# Side-chain swaps in an antibody Fv against a Porphyromonas DUF4248 protein

The starting design was an antibody Fv set against a DUF4248 domain-containing protein from Porphyromonas.

Target, possibly one domain of the protein: MTQNQNTIQRQKAKYAVMTVKEVAVCYYPTYSPRYASQKFRRDIEEYPELKKALEAHGWQMNKRSFFPAHLDLLKQYLGAWDV

Starting design: VH: DVQLQESGPSLVKPSQTLSLTCSVTGDSITRDAWSWIRKFPGNRLEYMGYVDNEGGTYYNPSLKSRISITRDTSKNQYYLDLNSVTTEDTATYYCANGDFDYWGQGTLVTVSA VL: DIVLTQSPATLSVTPGNSVSLSCRASQSIPGKLHWYQQKSHESPRLLIKYASVLNSGIPSRFSGSGSGTDFTLSINSVETEDFGMYFCQQEYKTPFTFGGGTKLEIK

Predicted complex (target, then binder):
Amino acid sequence: MTQNQNTIQRQKAKYAVMTVKEVAVCYYPTYSPRYASQKFRRDIEEYPELKKALEAHGWQMNKRSFFPAHLDLLKQYLGAWDV
Amino acid sequence: DVQLQESGPSLVKPSQTLSLTCSVTGDSITRDAWSWIRKFPGNRLEYMGYVDNEGGTYYNPSLKSRISITRDTSKNQYYLDLNSVTTEDTATYYCANGDFDYWGQGTLVTVSA
Amino acid sequence: DIVLTQSPATLSVTPGNSVSLSCRASQSIPGKLHWYQQKSHESPRLLIKYASVLNSGIPSRFSGSGSGTDFTLSINSVETEDFGMYFCQQEYKTPFTFGGGTKLEIK
């Protein structure tokens, strides 16, 4: 049945990635989404230990998405954005 | 290379509106968020609010009914208006950029009869 | 509002010695804690961002540590130019708030 595969794929996709903008809005809910994204990218660029950790796990500044390992690093270095 | 400078009156009477200008050079104000912060006698700092890169604003709830922050992108300036001031609004007022790594020199505003 | 409590209110130190300044938050701040220096008649100067990241141009004798509710600014081998006020600030939840400050006196 394709329904179970679609549900599993959606569950994996939901937990596998978040966009940079989605994370930025979580960290900066009061700023506009555009400014939140800009500020969040500056936060990474200006935090060498975080940037190096992300790059060691295959992320680069030109990426638009984070995998779960990257999200764990972001929460470790910048703090958890979830309430 | 970004520079900010506050300007406006140094003396304001109670019940009047305090109006300040922050002039920004070295970058366009449309590229960042821009804040007003004040320091009271006794070294207490208060975050007042900001205007963001799209013209949206945030105001500290302690000031919400009295404060307005606006900008003029053609002059590369943003402004603070604080209505109905009292002597408790005597402070040094600062403008600052979105990452708080550039600040104006500060301007002392005294509210006195 | 997130209340930041700085202690001590005043530190007197002989140049060459090391000091630590405390900032305690009323609720957890995951990394959005910054430190500023303000000397007499000057604007605040950003020293440390995200609790532990040294801002560009700041001497390496300054460092920051801590997480959650407890944060520390350390100055290794204090110099005479280091005297002044030190503030912590949170940029996690609005309204953004500052601590009450620690005055560092050089003697």

Residues are numbered sequentially along each chain. Every structure and outcome here was computed, and none was confirmed by experiment.

The heavy-chain loops lay along a target helix bearing R34, Y35, Q38, K39 and R42. Both chains met at target K39 and the nearby loop residue Y31, while light-chain CDR2 faced target D43 and Y47. Each mutant was made from the best design so far, called the template.

## 1. Heavy-chain G98E

Heavy-chain G98, in CDR3, hydrogen-bonded through its backbone to target K39. With glutamate there, computed binding went down. The new side chain lay against target Y31 and Y35 and bonded to Y31, but the backbone bond was lost, as was the bond from light-chain E91 to target Y31. It probably crowded an already well-paired spot.

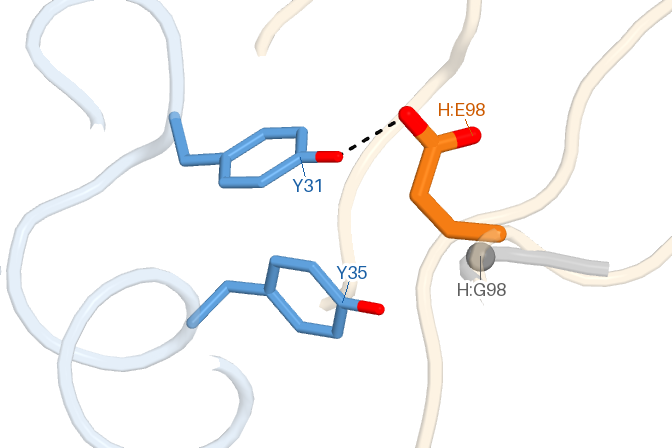
Heavy-chain G98E beside target Y31 and Y35, with the old side chain gray, the new one orange and target residues blue. The close-ups each come from a single predicted structure, whose polar contacts are dashed; the text goes by what most predictions agree on, which may be fewer bonds.

## 2. Heavy-chain N53D

In CDR2, heavy-chain N53 rested against target Y35. Swapping it for aspartate strengthened the modelled interaction, and this mutant became the template. The aspartate kept that contact, hydrogen-bonded to target S32 and formed a salt bridge with R34. Adding a complementary charge without changing shape likely outweighed the contacts lost elsewhere.

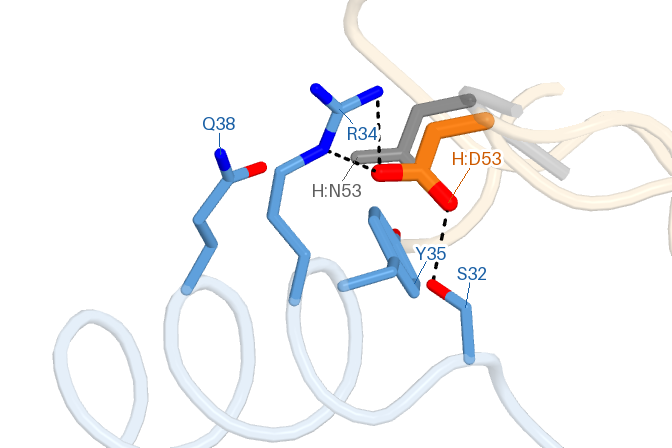
Heavy-chain N53D with target S32, R34, Y35 and Q38.

## 3. Heavy-chain Y58N and light-chain Y50S

Both CDR2 loops gave up a tyrosine: heavy-chain Y58 had touched target T30, and light-chain Y50 had bonded to target D43 while contacting E46, Y47 and L78. Computed binding went up, and both swaps were carried forward.

The smaller residues only grazed the target, but heavy-chain D32 regained a salt bridge to target R42, and light-chain P30 and K32 reached target Y27. Removing bulk may have let the Fv settle better, though neither swap can be credited alone.

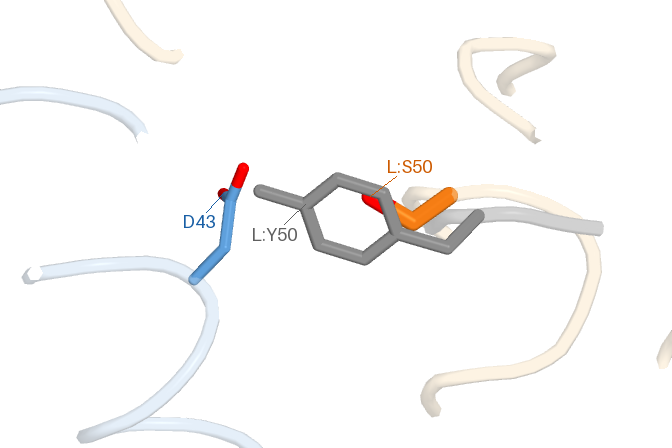
Light-chain Y50S near target D43, with the old binder laid onto the new pose.

## 4. Light-chain T94G

Light-chain T94, in CDR3, leaned on target T30 and bonded to it through the backbone. Glycine left computed binding about level, so the template stayed. The backbone bond survived, suggesting that the side chain contributed little.

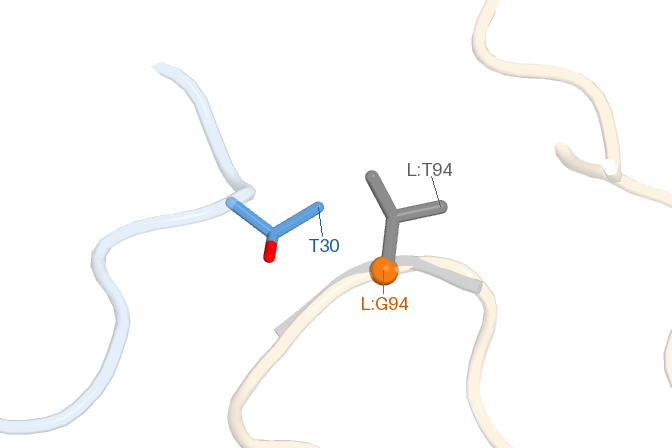
Light-chain T94G beside target T30.

## 5. Light-chain E91Q

Light-chain E91, in CDR3, sat against target Y28 and Y31, hydrogen-bonding to Y31 and pairing with K39. The modelled interaction weakened with glutamine. The amide only brushed target Y28 and K39, and heavy-chain G98 lost its bond to that lysine. Since glutamine is nearly the same shape, the charge was probably what mattered.

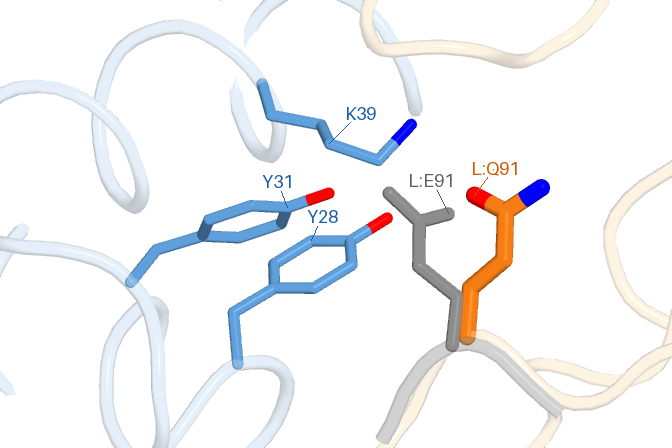
Light-chain E91Q among target Y28, Y31 and K39.

## 6. Heavy-chain D53N and light-chain V53T

Heavy-chain D53, paired with target R34, reverted to asparagine, while light-chain V53, against target Y47, became threonine. Computed binding fell. The asparagine touched target Y35 and bonded to Q38 but made no salt bridge, and the more polar threonine scarcely reached target Y47. Either loss could have contributed.

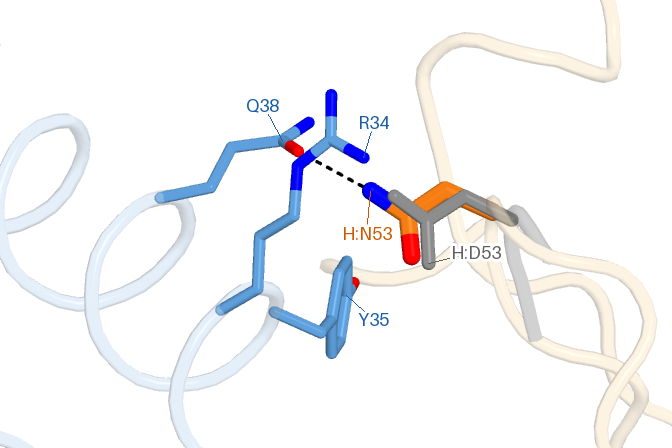
Heavy-chain D53N with target R34, Y35 and Q38.

## 7. Heavy-chain A33V and light-chain E91W

Heavy-chain A33, in CDR1, touched target Y35, and light-chain E91 held target Y31 and K39. Enlarging both made the modelled interaction far weaker. Valine reached target Y31 as well as Y35, but tryptophan kept only the contact with target Y28. Losing the lysine's acidic partner is a plausible cause, although the valine may share responsibility.

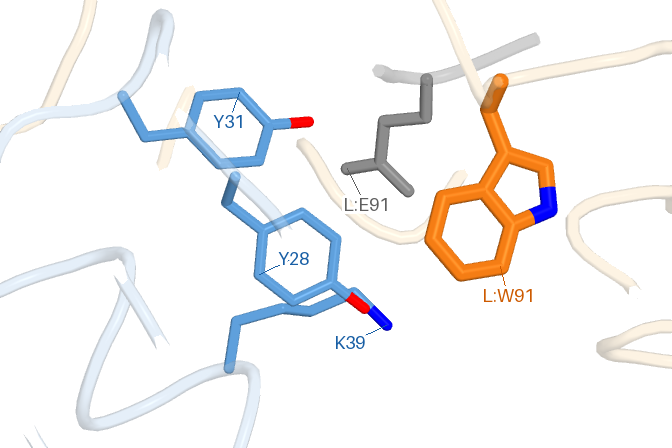
Light-chain E91W among target Y28, Y31 and K39.

## 8. Light-chain S50A

Light-chain S50 made only glancing contact with target D43. Alanine left computed binding essentially unchanged and was not adopted. It had no lasting target contact, so the serine hydroxyl appeared dispensable.

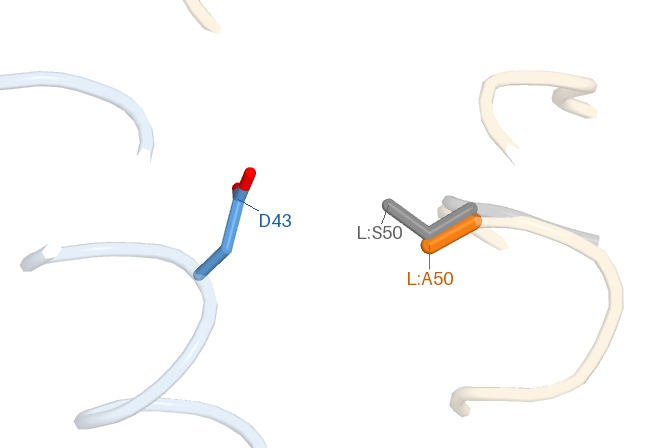
Light-chain S50A near target D43.

## 9. Light-chain P30E

Light-chain P30, in CDR1, nestled against target Y27 and W81. Computed binding dropped steeply with glutamate. The new residue still touched target W81 and formed a salt bridge with R10, but light-chain K32 lost its bridge to target D43, and light-chain Y92 left target Y27. Proline's rigid ring may have both suited the aromatic surface and kept its neighbours in place.

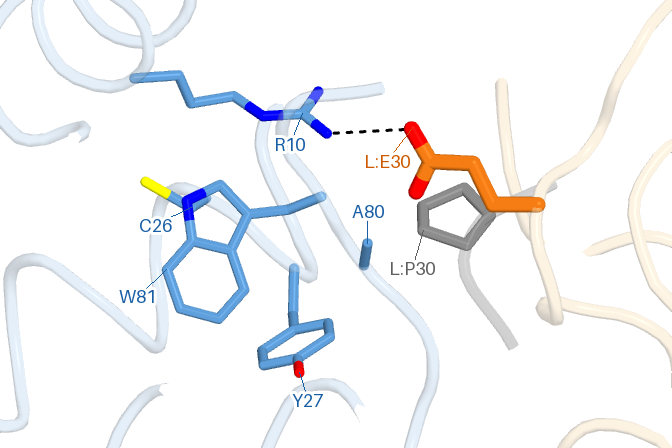
Light-chain P30E with target R10, Y27 and W81.

## 10. Light-chain V53Y

Light-chain V53, in CDR2, made a nonpolar contact with target Y47. Tyrosine gave a weaker modelled interaction. Yet it spread across target E46, Y47 and P48 and bonded to the E46 backbone, so the contacts do not explain the decline.

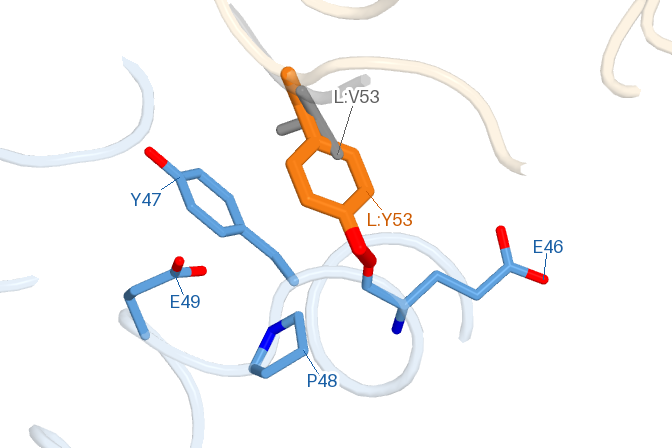
Light-chain V53Y beside target E46, Y47 and P48.

## 11. Heavy-chain R31L and light-chain Y92G

Heavy-chain R31, in CDR1, made a backbone hydrogen bond to target Q38, and light-chain Y92, in CDR3, covered target Y27 and P29. Replacing them lowered computed binding. Leucine only skimmed the helix, and glycine made no stable contact. The missing ring, the missing bond or both could account for it.

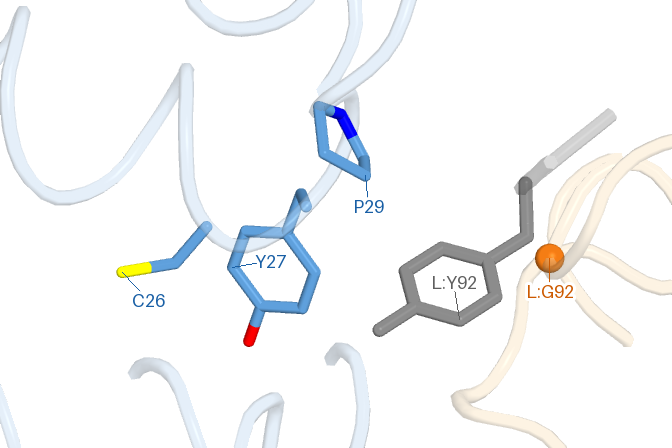
Light-chain Y92G with target C26, Y27 and P29.

## 12. Light-chain T94F

Light-chain T94, against target T30, was this time enlarged to phenylalanine. The modelled interaction held about steady, and the template was kept. The contact and the backbone bond both persisted. Taken with the glycine mutant, this suggested a position that worked mainly through its backbone.

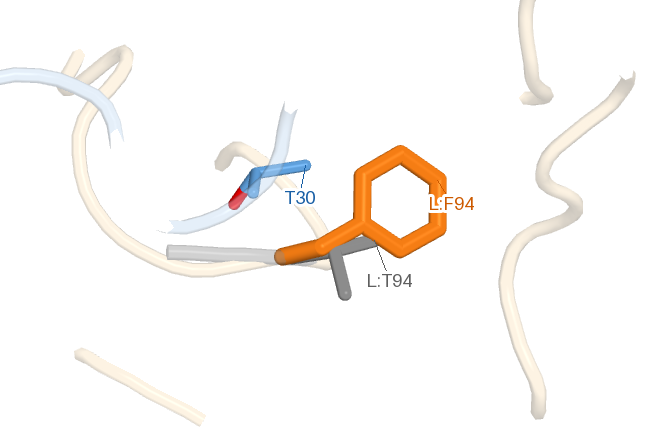
Light-chain T94F beside target T30.

## 13. Light-chain G31F and F96M

Light-chain G31, in CDR1, lay just within reach of target L78, while light-chain F96, in CDR3, pressed on target Y31. Computed binding went down sharply with the double swap. The new phenylalanine met target Y77 and L78, but methionine hardly engaged Y31, and heavy-chain contacts with target R34 and R42 were lost. Added bulk at one site or a lost aromatic pairing at the other may have disturbed the fit.

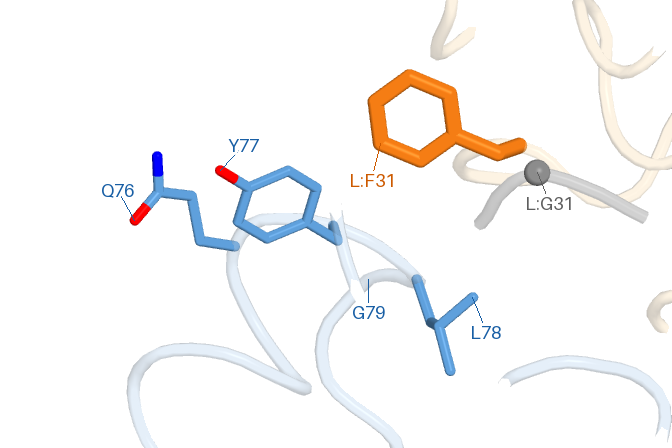
Light-chain G31F near target Y77 and L78, with the old binder laid onto the new pose.

## 14. Heavy-chain D99Y

Heavy-chain D99, in CDR3, bridged target K39 and R42 but sat near the like-charged E46. Tyrosine made no appreciable difference to computed binding and was not retained. It lay along both basic side chains and bonded to target Q38, while heavy-chain D101 replaced heavy-chain D32 as a partner for target R42. These contacts, with less repulsion, may have offset the lost bridges.

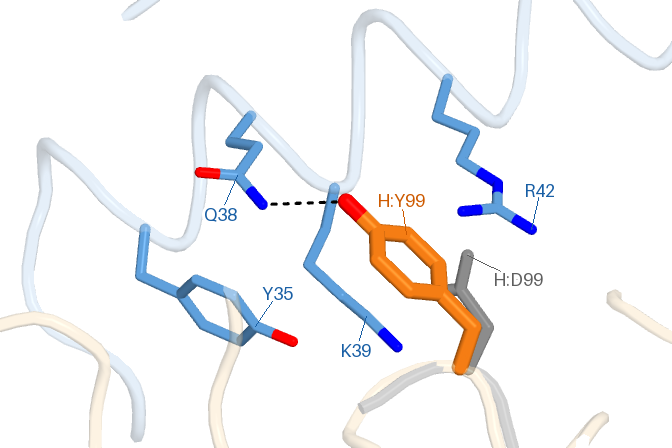
Heavy-chain D99Y with target Q38, K39 and R42.

## 15. Light-chain Y92D and K93T

Light-chain Y92 and K93 both rested on target P29, with the tyrosine also touching Y27. The modelled interaction got weaker when they were swapped. Neither replacement kept a steady contact, and light-chain T94 lost its backbone bond to target T30. Short polar side chains seemed poorly suited to this patch of rings.

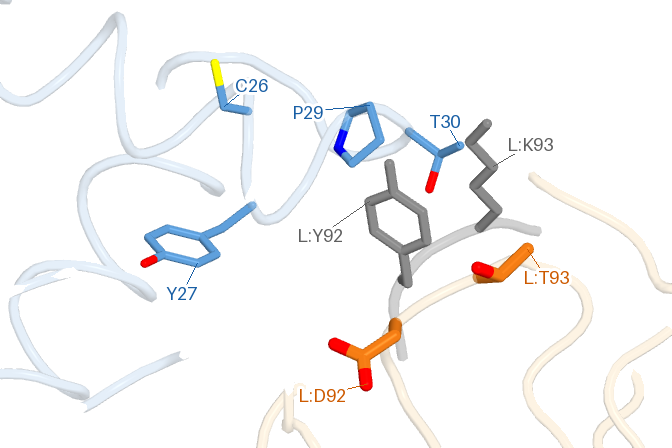
Light-chain Y92D and K93T with target Y27, P29 and T30.

## 16. Heavy-chain D53E and light-chain Y92I

Heavy-chain D53 paired with target R34, and light-chain Y92 spanned target Y27 and P29. With glutamate and isoleucine in their places, computed binding declined. Glutamate touched target Y35 without forming the salt bridge, and isoleucine reached only target P29. Preserving charge or hydrophobicity was apparently not enough, though the two effects cannot be separated.

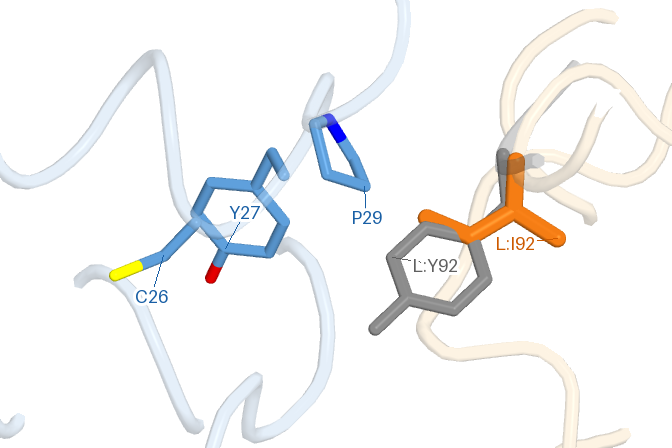
Light-chain Y92I with target C26, Y27 and P29.

## 17. Light-chain P30D and F96Y

Light-chain P30 contacted target Y27 and W81, and light-chain F96 contacted target Y31. This mutant had a much weaker modelled interaction. Aspartate lay against target G79 instead, and tyrosine made only faint contact with Y31. The result echoed light-chain P30E, but the added hydroxyl at position 96 may also have cost something.

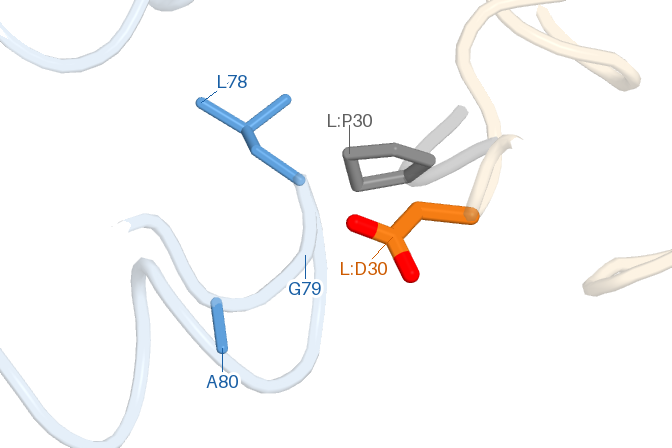
Light-chain P30D near target L78, G79 and A80, with the old binder laid onto the new pose.

## 18. Light-chain S50Y and V53T

Light-chain S50, on the fringe of target D43, returned to tyrosine, and light-chain V53, against target Y47, became threonine. Computed binding fell a long way. Tyrosine recovered its contacts with target D43, E46 and Y47, and threonine moved to P48. The pose shifted, however, and heavy-chain contacts with target R34, K39 and R42 were lost. The large ring may have gained local contacts at the expense of the overall fit, although it was not tested alone.

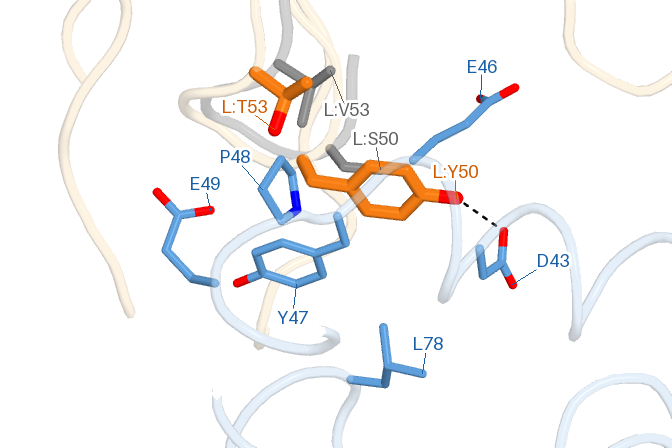
Light-chain S50Y and V53T near target D43, E46, Y47 and P48, with the old binder laid onto the new pose.

## The final design

The best design was mutant 3, carrying heavy-chain N53D and Y58N and light-chain Y50S. Its computed binding was far above that of the starting design, and its interface was predicted with confidence.

Final design: VH: DVQLQESGPSLVKPSQTLSLTCSVTGDSITRDAWSWIRKFPGNRLEYMGYVDDEGGTNYNPSLKSRISITRDTSKNQYYLDLNSVTTEDTATYYCANGDFDYWGQGTLVTVSA VL: DIVLTQSPATLSVTPGNSVSLSCRASQSIPGKLHWYQQKSHESPRLLIKSASVLNSGIPSRFSGSGSGTDFTLSINSVETEDFGMYFCQQEYKTPFTFGGGTKLEIK

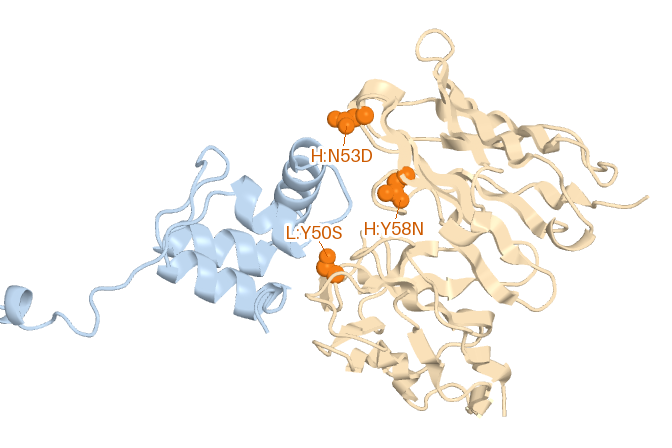
The final complex, with the target pale blue, the binder pale orange and side chains that differ from the start as orange spheres.

## What this target wants from a binder

The predictions favor precisely placed acids facing the target's basic helix: aspartate at heavy-chain 53 for target R34, and glutamate at light-chain 91 for target K39 and Y31. Nearby, they prefer glycine to glutamate at heavy-chain 98. Not every salt bridge was essential, since heavy-chain 99 accepted tyrosine.

Against target Y27, P29, Y31 and W81, they favor rings: light-chain P30, Y92 and F96, although the evidence for the last two came only from paired swaps. Opposite target D43 and Y47, they favor serine or alanine at light-chain 50 and valine at light-chain 53. Light-chain 94 tolerated very different side chains while its backbone bond held.

The predictions argue against acids at light-chain 30, loss of charge at light-chain 91 and tyrosine at light-chain 53, and less directly against bulky rings at light-chain 31 and 50. Extra local contacts often came with weaker modelled binding, so a swap is best judged by what happens across the whole interface.